Q: How does a small protein grip a surface that mixes charged side chains, exposed backbone and nonpolar patches, when water competes for every polar group? The target here is a YjbQ family protein from Thermoprotei, and the binder is a 68-residue minibinder.

Target sequence: MLKAMRIEIIEFESKGRGAYDVTPLIREKVKECLEGLAIVSVLSPLTSIITIEYEPALLSDLEKLLEKIPSKNSFIKNSVFSKSLVIPIIEGEPELGSFQQIVLLDLNSDKGTRKIAVGVIKQ

Starting binder: MSPFVKIDISNFPGLTDEQQAEIREVLREIAAAEDGSPEEQRAAFRKLHELRDRFWREERRRRRRRRR

Structure prediction before any mutation:
């Protein structure tokens, strides 16, 4: 028996290269699901999706890591990070663990629209 | 604070005027901590996350009451 799954596309307005806390956008998409799985996938080139605490010292270290990857090719740098997350949903909340946010990494230089697919599989 | 770190409340949908004011106050605390220690900066960001978590919990309780 196939379970119903709904896929929505978030059009995220990026201000250029950086790390963005997108947790609120994902929470909005999963809020009606009491128990299930959220599948979050970035669709735009040079973007990645990870979980990490969104605070300056840790993100500064992440930026230093990006600069030390031995390739100047942004597509190679971007390939080191994940493109999709699978997140449990319990009582309408994405369960991330303590001090974790859902973070979009954008290696594009220019501002513009990035696309994030959010699939919710209900139990 | 590094330009790599992006804070954008425009991507936080459904906020009331009161909730937006609370977030702006925390954003001022984050700006004030910019010249402080790394621990002060981390504490200020944790206040933002705690505030967002509280707003989420309040919305969830409101949804539960409407379901009755």
């Amino acid at each position: 028996m196939l379970k119903a799954m709904r896929i929505e596309i978030i059009e995220f307005e990026s201000k250029g290269r950086g790390a963005y806390d997108v947790t609120p956008l994902i929470r909005e998409k999963v809020k009606e699901c009491l128990e299930g799985l959220a599948i979050v996938s970035v669709l735009s080139p040079l973007t990645s999706i990870i979980t990490i605490e969104y605070e300056p010292a840790l993100l500064s270290d992440l930026e230093k890591l990006l600069e030390k990857i031995p390739s100047k090719n942004s597509f190679i740098k971007n390939s080191v990070f994940s493109k999709s997350l699978v997140i449990p949903i319990i009582e309408g909340e994405p369960e991330l663990g303590s001090f974790q946010q859902i973070v979009l990494l954008d290696l594009n230089s220019d501002k513009g629209t990035r696309k994030i697919a959010v699939g919710v599989i209900k139990q | 604070m590094s330009p790599f770190v992006k804070i954008d409340i425009s991507n936080f949908p459904g906020l009331t005027d009161e909730q937006q004011a609370e977030i702006r106050e925390v954003l001022r605390e984050i700006a004030a901590a910019e010249d402080g220690s790394p621990e002060e900066q981390r504490a200020a960001f944790r206040k933002l996350h705690e505030l967002r978590d509280r707003f989420w919990r309040e919305e969830r309780r409101r949804r539960r009451r409407r379901r009755r």

A: It has to repay the loss of that water with close packing and well-placed polar partners. Every structure and binding outcome here comes from computation, not experiment.

Q: Binder Arg57, in helix 2, has no steady contact with the target. What does Arg57Val do?

A: Computed binding goes down, and no reliable pose emerges. The contacts don't explain this, though valine's low helix propensity may contribute.

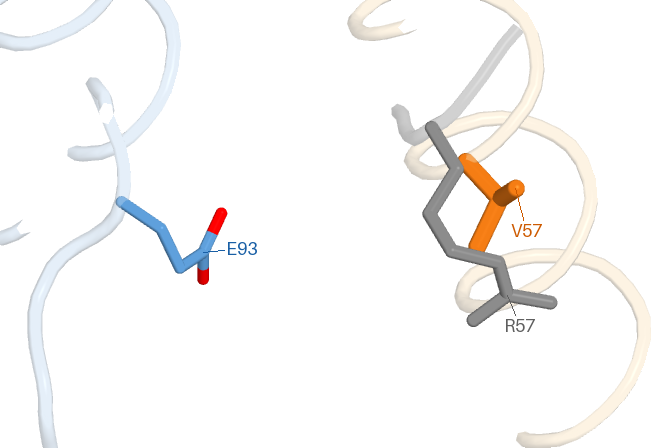
Arg57Val near target Glu93, with the old side chain gray, the new one orange and target residues blue. Each close-up shows one of several predicted models, with close polar atoms joined by dashes; some don't hold up in repeat predictions, and the text doesn't count them.

Q: Gln41, in the same helix, rests against target Pro56. What about Gln41Arg?

A: The variant ranks lower, and its placement is uncertain. A longer, charged side chain may sit poorly against the nonpolar proline ring.

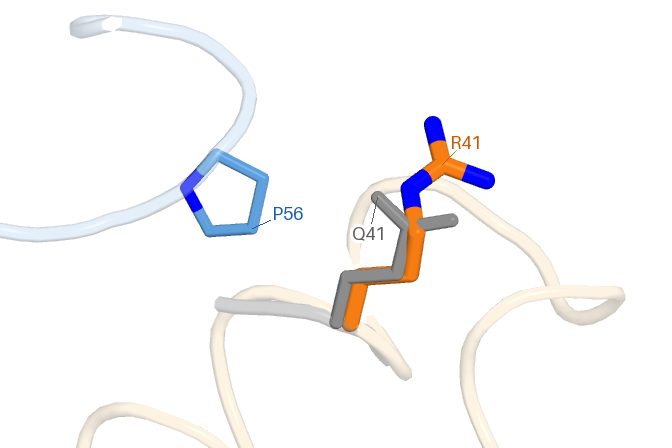
Gln41Arg beside target Pro56, with the variant laid onto the earlier pose.

Q: And Phe45Ile? That helix 2 ring covers target Tyr54, Glu55 and Pro56.

A: Computed binding drops, with no dependable pose. Isoleucine is also hydrophobic, but probably cannot cover this stretch as a flat ring does.

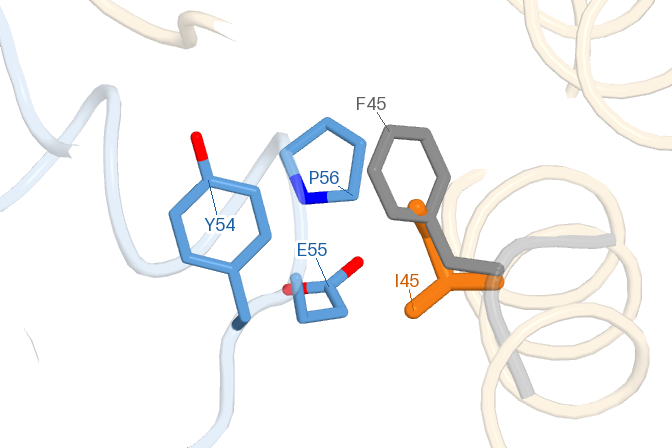
Phe45Ile with target Tyr54, Glu55 and Pro56.

Q: Pro13Val/Trp56Glu changes a loop proline with no steady partner and a helix 2 tryptophan touching target Arg27, Lys31 and Glu93. What happens?

A: It ranks far lower and cannot be placed reliably. Trading a broad ring for a negative charge near target Glu93 is a plausible cause, but losing the proline could matter too.

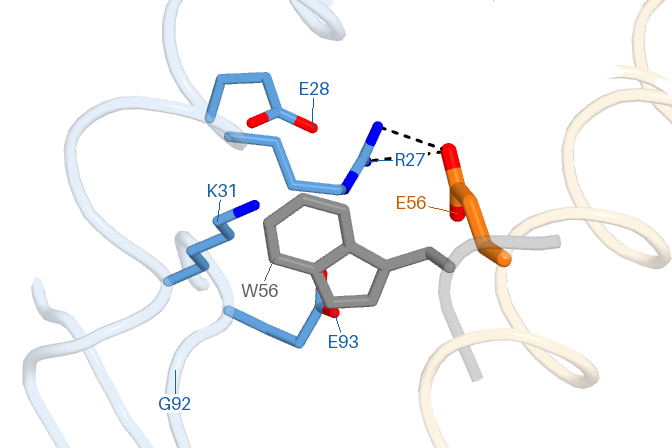
Trp56Glu among target Arg27, Lys31 and Glu93.

Q: Arg42, on helix 2, forms a salt bridge with target Glu53 and leans on Glu55. How does Arg42Ser fare?

A: Down goes computed binding, leaving the pose unclear. Serine is neutral and presumably too short to reach those acidic side chains.

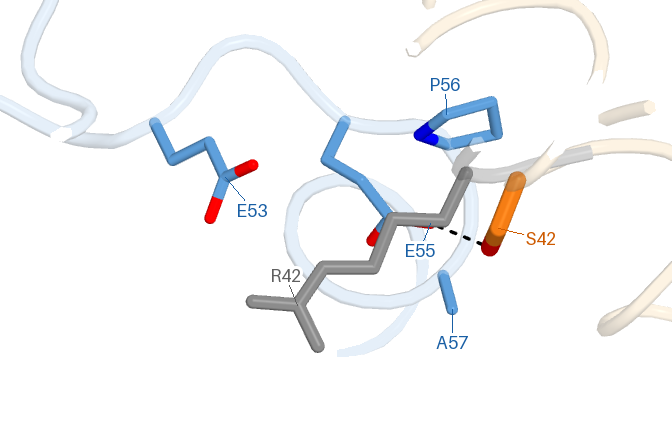
Arg42Ser near target Glu53, Glu55, Pro56 and Ala57.

Q: What of Phe12His, where the binder's loop touches target Pro24?

A: The ranking is about the same. Histidine makes no steady contact, suggesting that this one contributes little. The starting binder remains the best design so far.

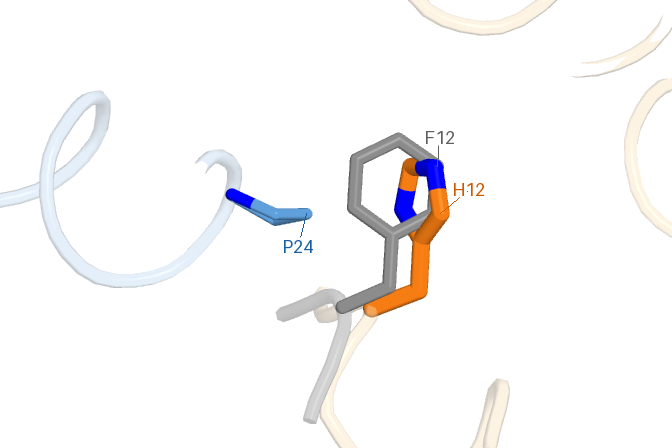
Phe12His beside target Pro24.

Q: What do the old residues do in Phe4Tyr/Arg46Lys, and what follows?

A: Loop residue Phe4 nestles against target Gly18, Ala19, Glu63 and Leu66, with a backbone hydrogen bond to Ala19. Arg46, on helix 2, pairs with target Glu53 and touches Phe99. Computed binding falls steeply, and the pose is unresolved. The added hydroxyl may crowd the pocket, or lysine may pair less well; the edits cannot be separated.

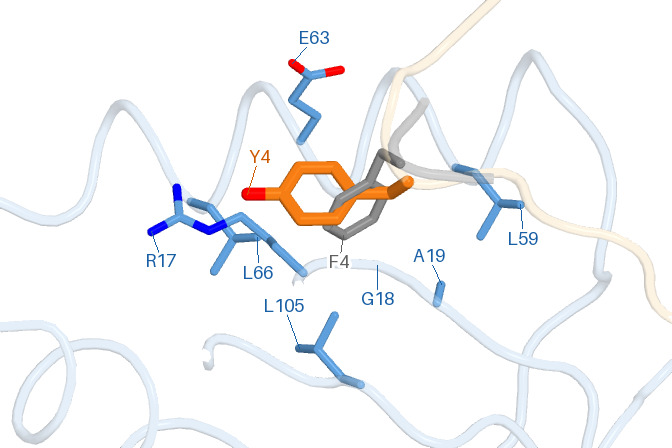
Phe4Tyr among target Gly18, Ala19, Glu63 and Leu66.

Q: Back at Phe45, over target Tyr54, Glu55 and Pro56, what does Phe45Leu give?

A: A lower rank, without a trustworthy pose. Both aliphatic replacements fall short, so the ring's shape seems to matter beyond hydrophobicity.

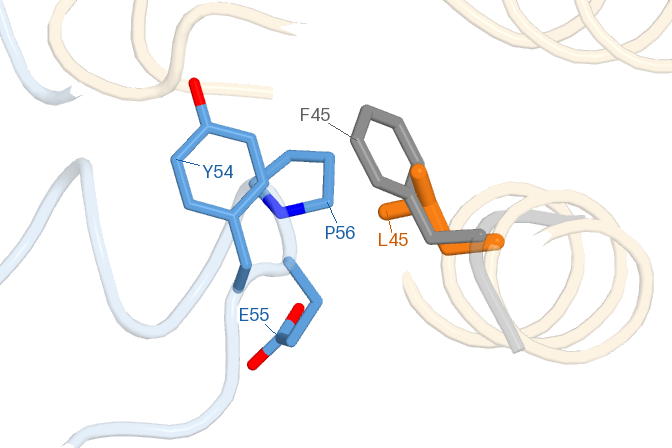
Phe45Leu laid onto the earlier pose, with target Tyr54, Glu55 and Pro56.

Q: Loop residue Val5 touches target Tyr54 and Leu59. What about Val5Ile?

A: Computed binding goes up. Isoleucine keeps both contacts and reaches target Pro56, so its extra carbon probably fills a nonpolar gap. This becomes the best design so far.

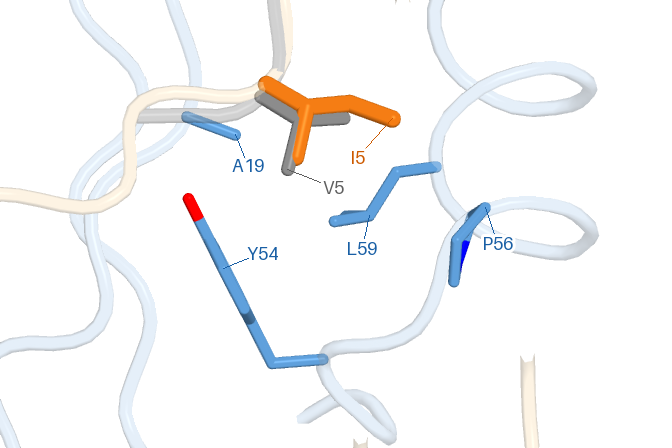
Val5Ile with target Ala19, Tyr54, Pro56 and Leu59.

Q: In that design, Phe4 keeps its earlier contacts and also meets target Leu62 and Leu105. How does Phe4Ile compare?

A: It ranks far lower, and no convincing pose appears. The leucine-lined pocket likely needs the ring's reach, which a shorter, branched side chain lacks.

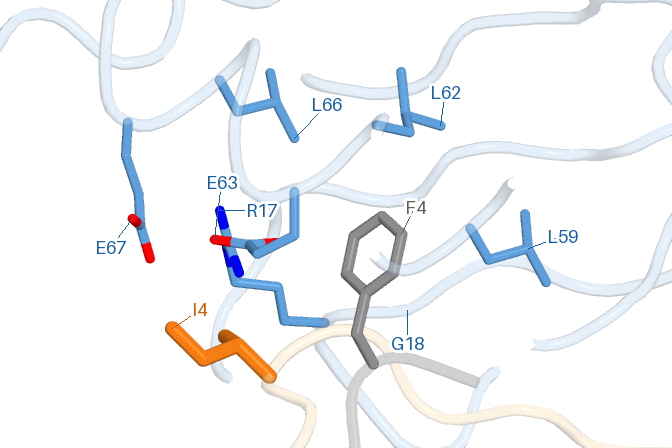
Phe4Ile among target Gly18, Leu62, Glu63 and Leu66.

Q: Arg63, late in helix 2, lies against target Lys31, another positive charge. What does Arg63Gln change?

A: Computed binding holds about level, and the edit is not kept. Glutamine still touches that lysine, so any repulsion it relieves is probably minor.

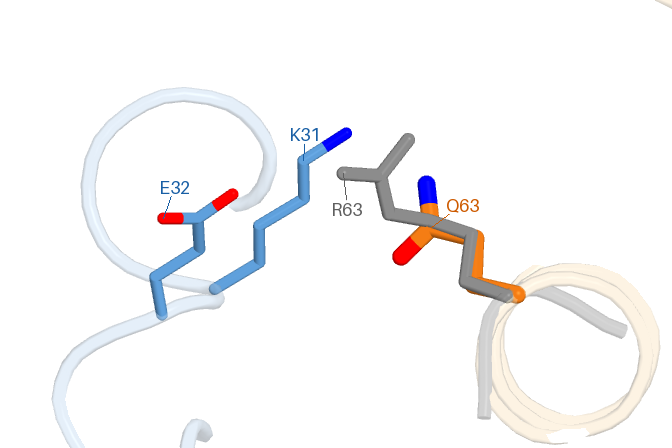
Arg63Gln near target Lys31 and Glu32.

Q: One turn away, Glu59 sits near the similarly negative target Glu28. And Glu59Arg?

A: The rank hardly moves, so Glu59 stays. Arginine forms a salt bridge with target Glu28 but approaches Lys31, and the attraction and repulsion may cancel.

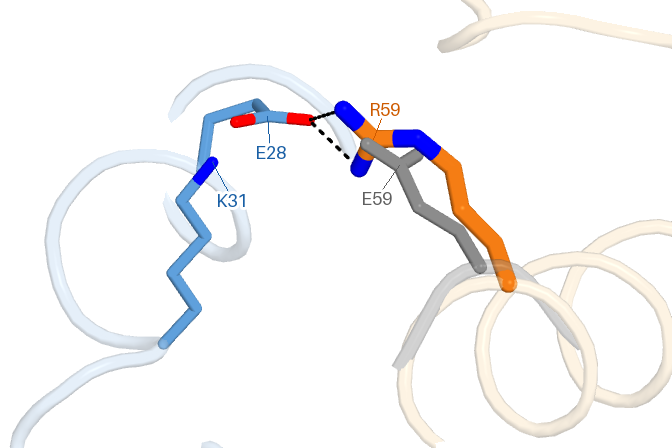
Glu59Arg with target Glu28 and Lys31.

Q: His49, in helix 2, touches target Tyr54 and Gln101, hydrogen bonding to the tyrosine's backbone and to the glutamine. What comes of His49Phe?

A: Computed binding goes down sharply, with no credible placement. Phenylalanine offers a ring but neither hydrogen bond, likely leaving polar target groups unsatisfied.

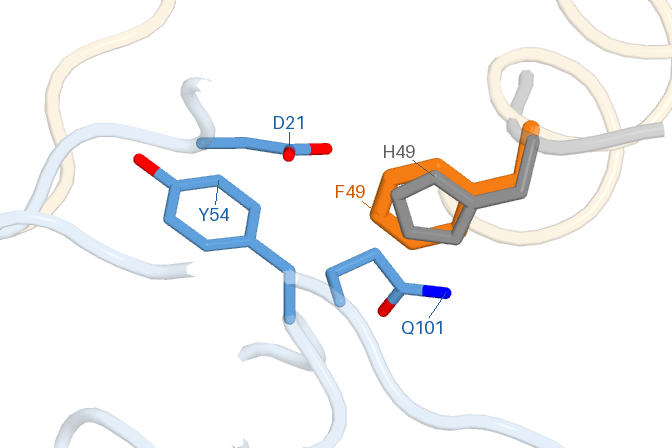
His49Phe with target Asp21, Tyr54 and Gln101.

Q: Loop residue Asp35 has no steady partner, while Trp56 lies on target Arg27, Lys31 and Glu93, now hydrogen bonding to that glutamate. What about Asp35Asn/Trp56Tyr?

A: This variant ranks higher, and both edits join Ile5 in the best design so far. Tyr56 keeps the packing, extends it to target Gly92 and Pro94, and hydrogen bonds to the Gly92 backbone instead. Binder Arg60 also meets that glycine. Asn35 has no steady contact, which points toward the tyrosine, but neither edit is tested alone.

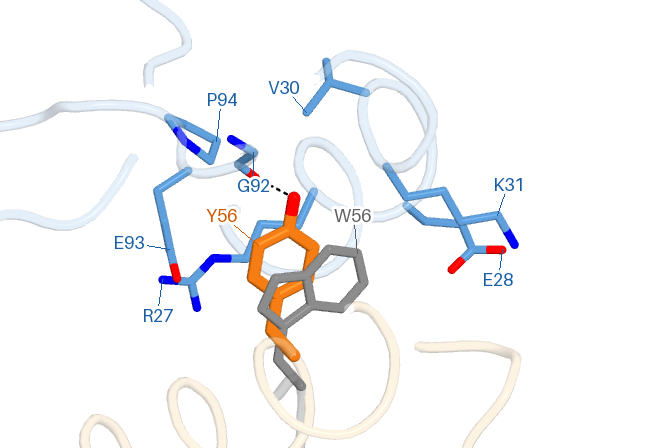
Trp56Tyr among target Arg27, Lys31, Gly92, Glu93 and Pro94.

Q: Loop residue Asn11 now touches target Phe12 and Leu25 and hydrogen bonds to the Glu13 backbone. Binder His49 still holds target Tyr54 and Gln101. How does Asn11Glu/His49Met do?

A: There is a large fall in computed binding, and the pose is in doubt. Methionine cannot reproduce histidine's hydrogen bonds, and the new glutamate may be repelled by target Glu13. Either could be responsible.

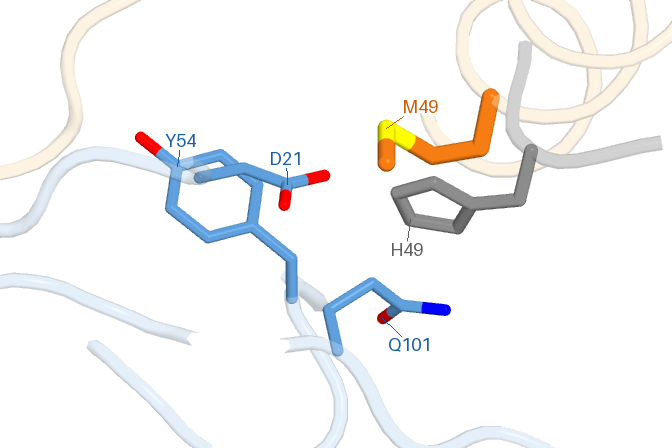
His49Met with target Asp21, Tyr54 and Gln101.

Q: Tyr56 spans target Arg27, Lys31 and the loop from Gly92 to Pro94. What does Tyr56Ile do?

A: It ranks far lower, with no well-defined pose. Isoleucine lacks both the flat face and the hydroxyl that seem to suit this patch.

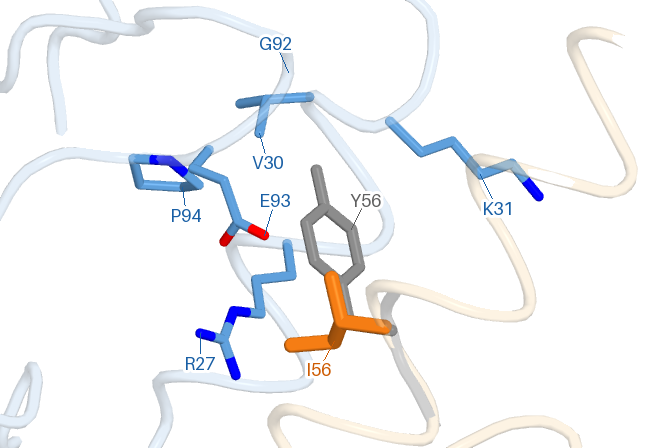
Tyr56Ile laid onto the earlier pose, near target Arg27, Lys31, Gly92 and Pro94.

Q: Ile5 touches target Tyr54, Pro56 and Leu59. What does the reversal, Ile5Val, do in this background?

A: Computed binding drops a long way. Valine loses target Pro56, binder Asn11 loses target Phe12, and binder Tyr56 loses target Pro94 and its hydrogen bond to Gly92. New contacts from binder Met1 to target Pro56 and binder Arg64 to target Glu91 evidently don't compensate. Isoleucine may help seat the whole interface, and it stays.

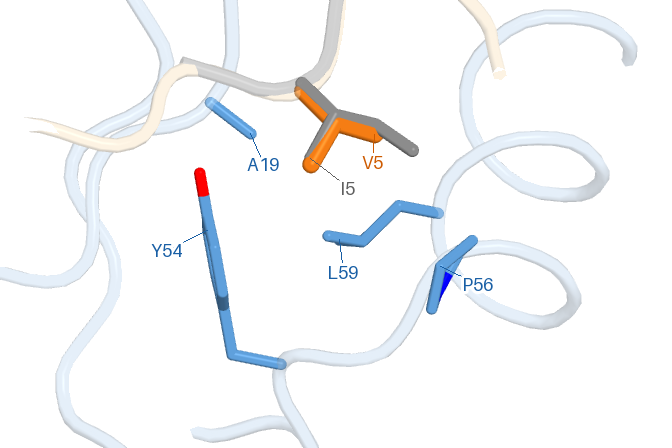
Ile5Val with target Ala19, Tyr54, Pro56 and Leu59.

Q: Arg52, on helix 2, makes a salt bridge with target Asp21 and rests on Pro24. What about Arg52Tyr?

A: The variant ranks far higher and becomes the best design so far. Tyrosine keeps target Pro24 but gives up the salt bridge. Binder Lys6 gains contact with target Lys15 and a hydrogen bond to the Arg17 backbone, while binder Arg60 loses target Glu93. An aromatic face against proline may be worth more than these charge pairs, though the contacts don't fully explain so large a gain.

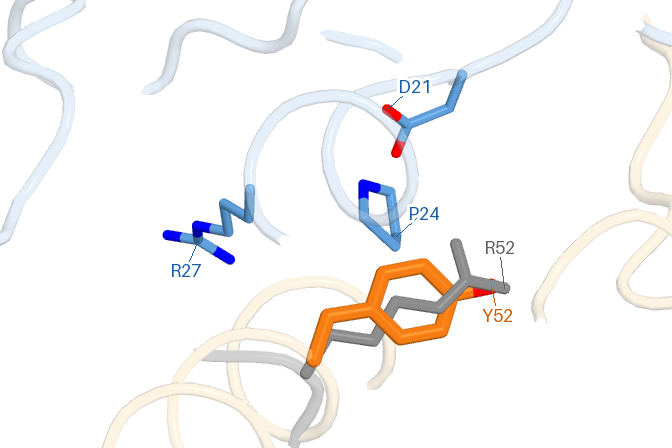
Arg52Tyr with target Asp21, Pro24 and Arg27.

Q: With His49 still hydrogen bonded to target Tyr54 and Gln101, what does His49Val give?

A: Much lower computed binding. The binder shifts, placing Val49 against a different patch: target Met5, Ile7, Ile39, Gly119 and Ile121. Like the other replacements here, this suggests that histidine's hydrogen bonds anchor the original pose.

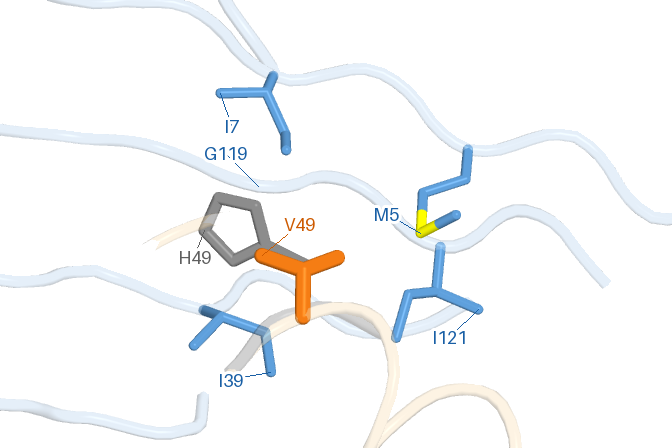
His49Val near target Met5, Ile7, Ile39, Gly119 and Ile121, with the old binder laid onto the new pose.

Q: Which design is best overall?

A: The one carrying Val5Ile/Asp35Asn/Arg52Tyr/Trp56Tyr. It ranks far higher than the start, and its interface is predicted with confidence.

Final binder: MSPFIKIDISNFPGLTDEQQAEIREVLREIAAAENGSPEEQRAAFRKLHELYDRFYREERRRRRRRRR

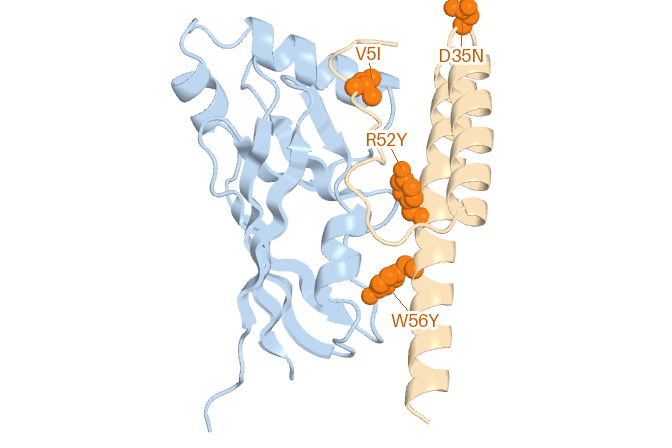
The whole final complex, with the target pale blue, the binder pale orange and side chains that differ from the start as orange spheres.

Q: So what does this target want from a binder?

A: In the binder's opening loop, the predictions favor closely fitted hydrophobic residues: Phe4 in the pocket by target Leu66 and Leu105, and Ile5 across target Tyr54, Pro56 and Leu59. Binder Phe4 and Lys6 also form backbone hydrogen bonds with target Ala19.

Along helix 2, they favor rings: Phe45 over target Tyr54 to Pro56, Tyr52 on target Pro24, and Tyr56 against target Arg27, Lys31 and the Gly92 loop. Position 49 appears to need histidine's hydrogen bonding. Arg42 is worth keeping opposite target Glu53, as perhaps is Arg46, which changes only in a paired edit.

The predictions argue against aliphatic replacements at binder positions 4, 45 and 56, a nonpolar residue at 49, arginine at 41, and valine at 5 or 57. Charge changes at 59 and 63 make little difference, so ring shape, snug packing and satisfied hydrogen bonds come first.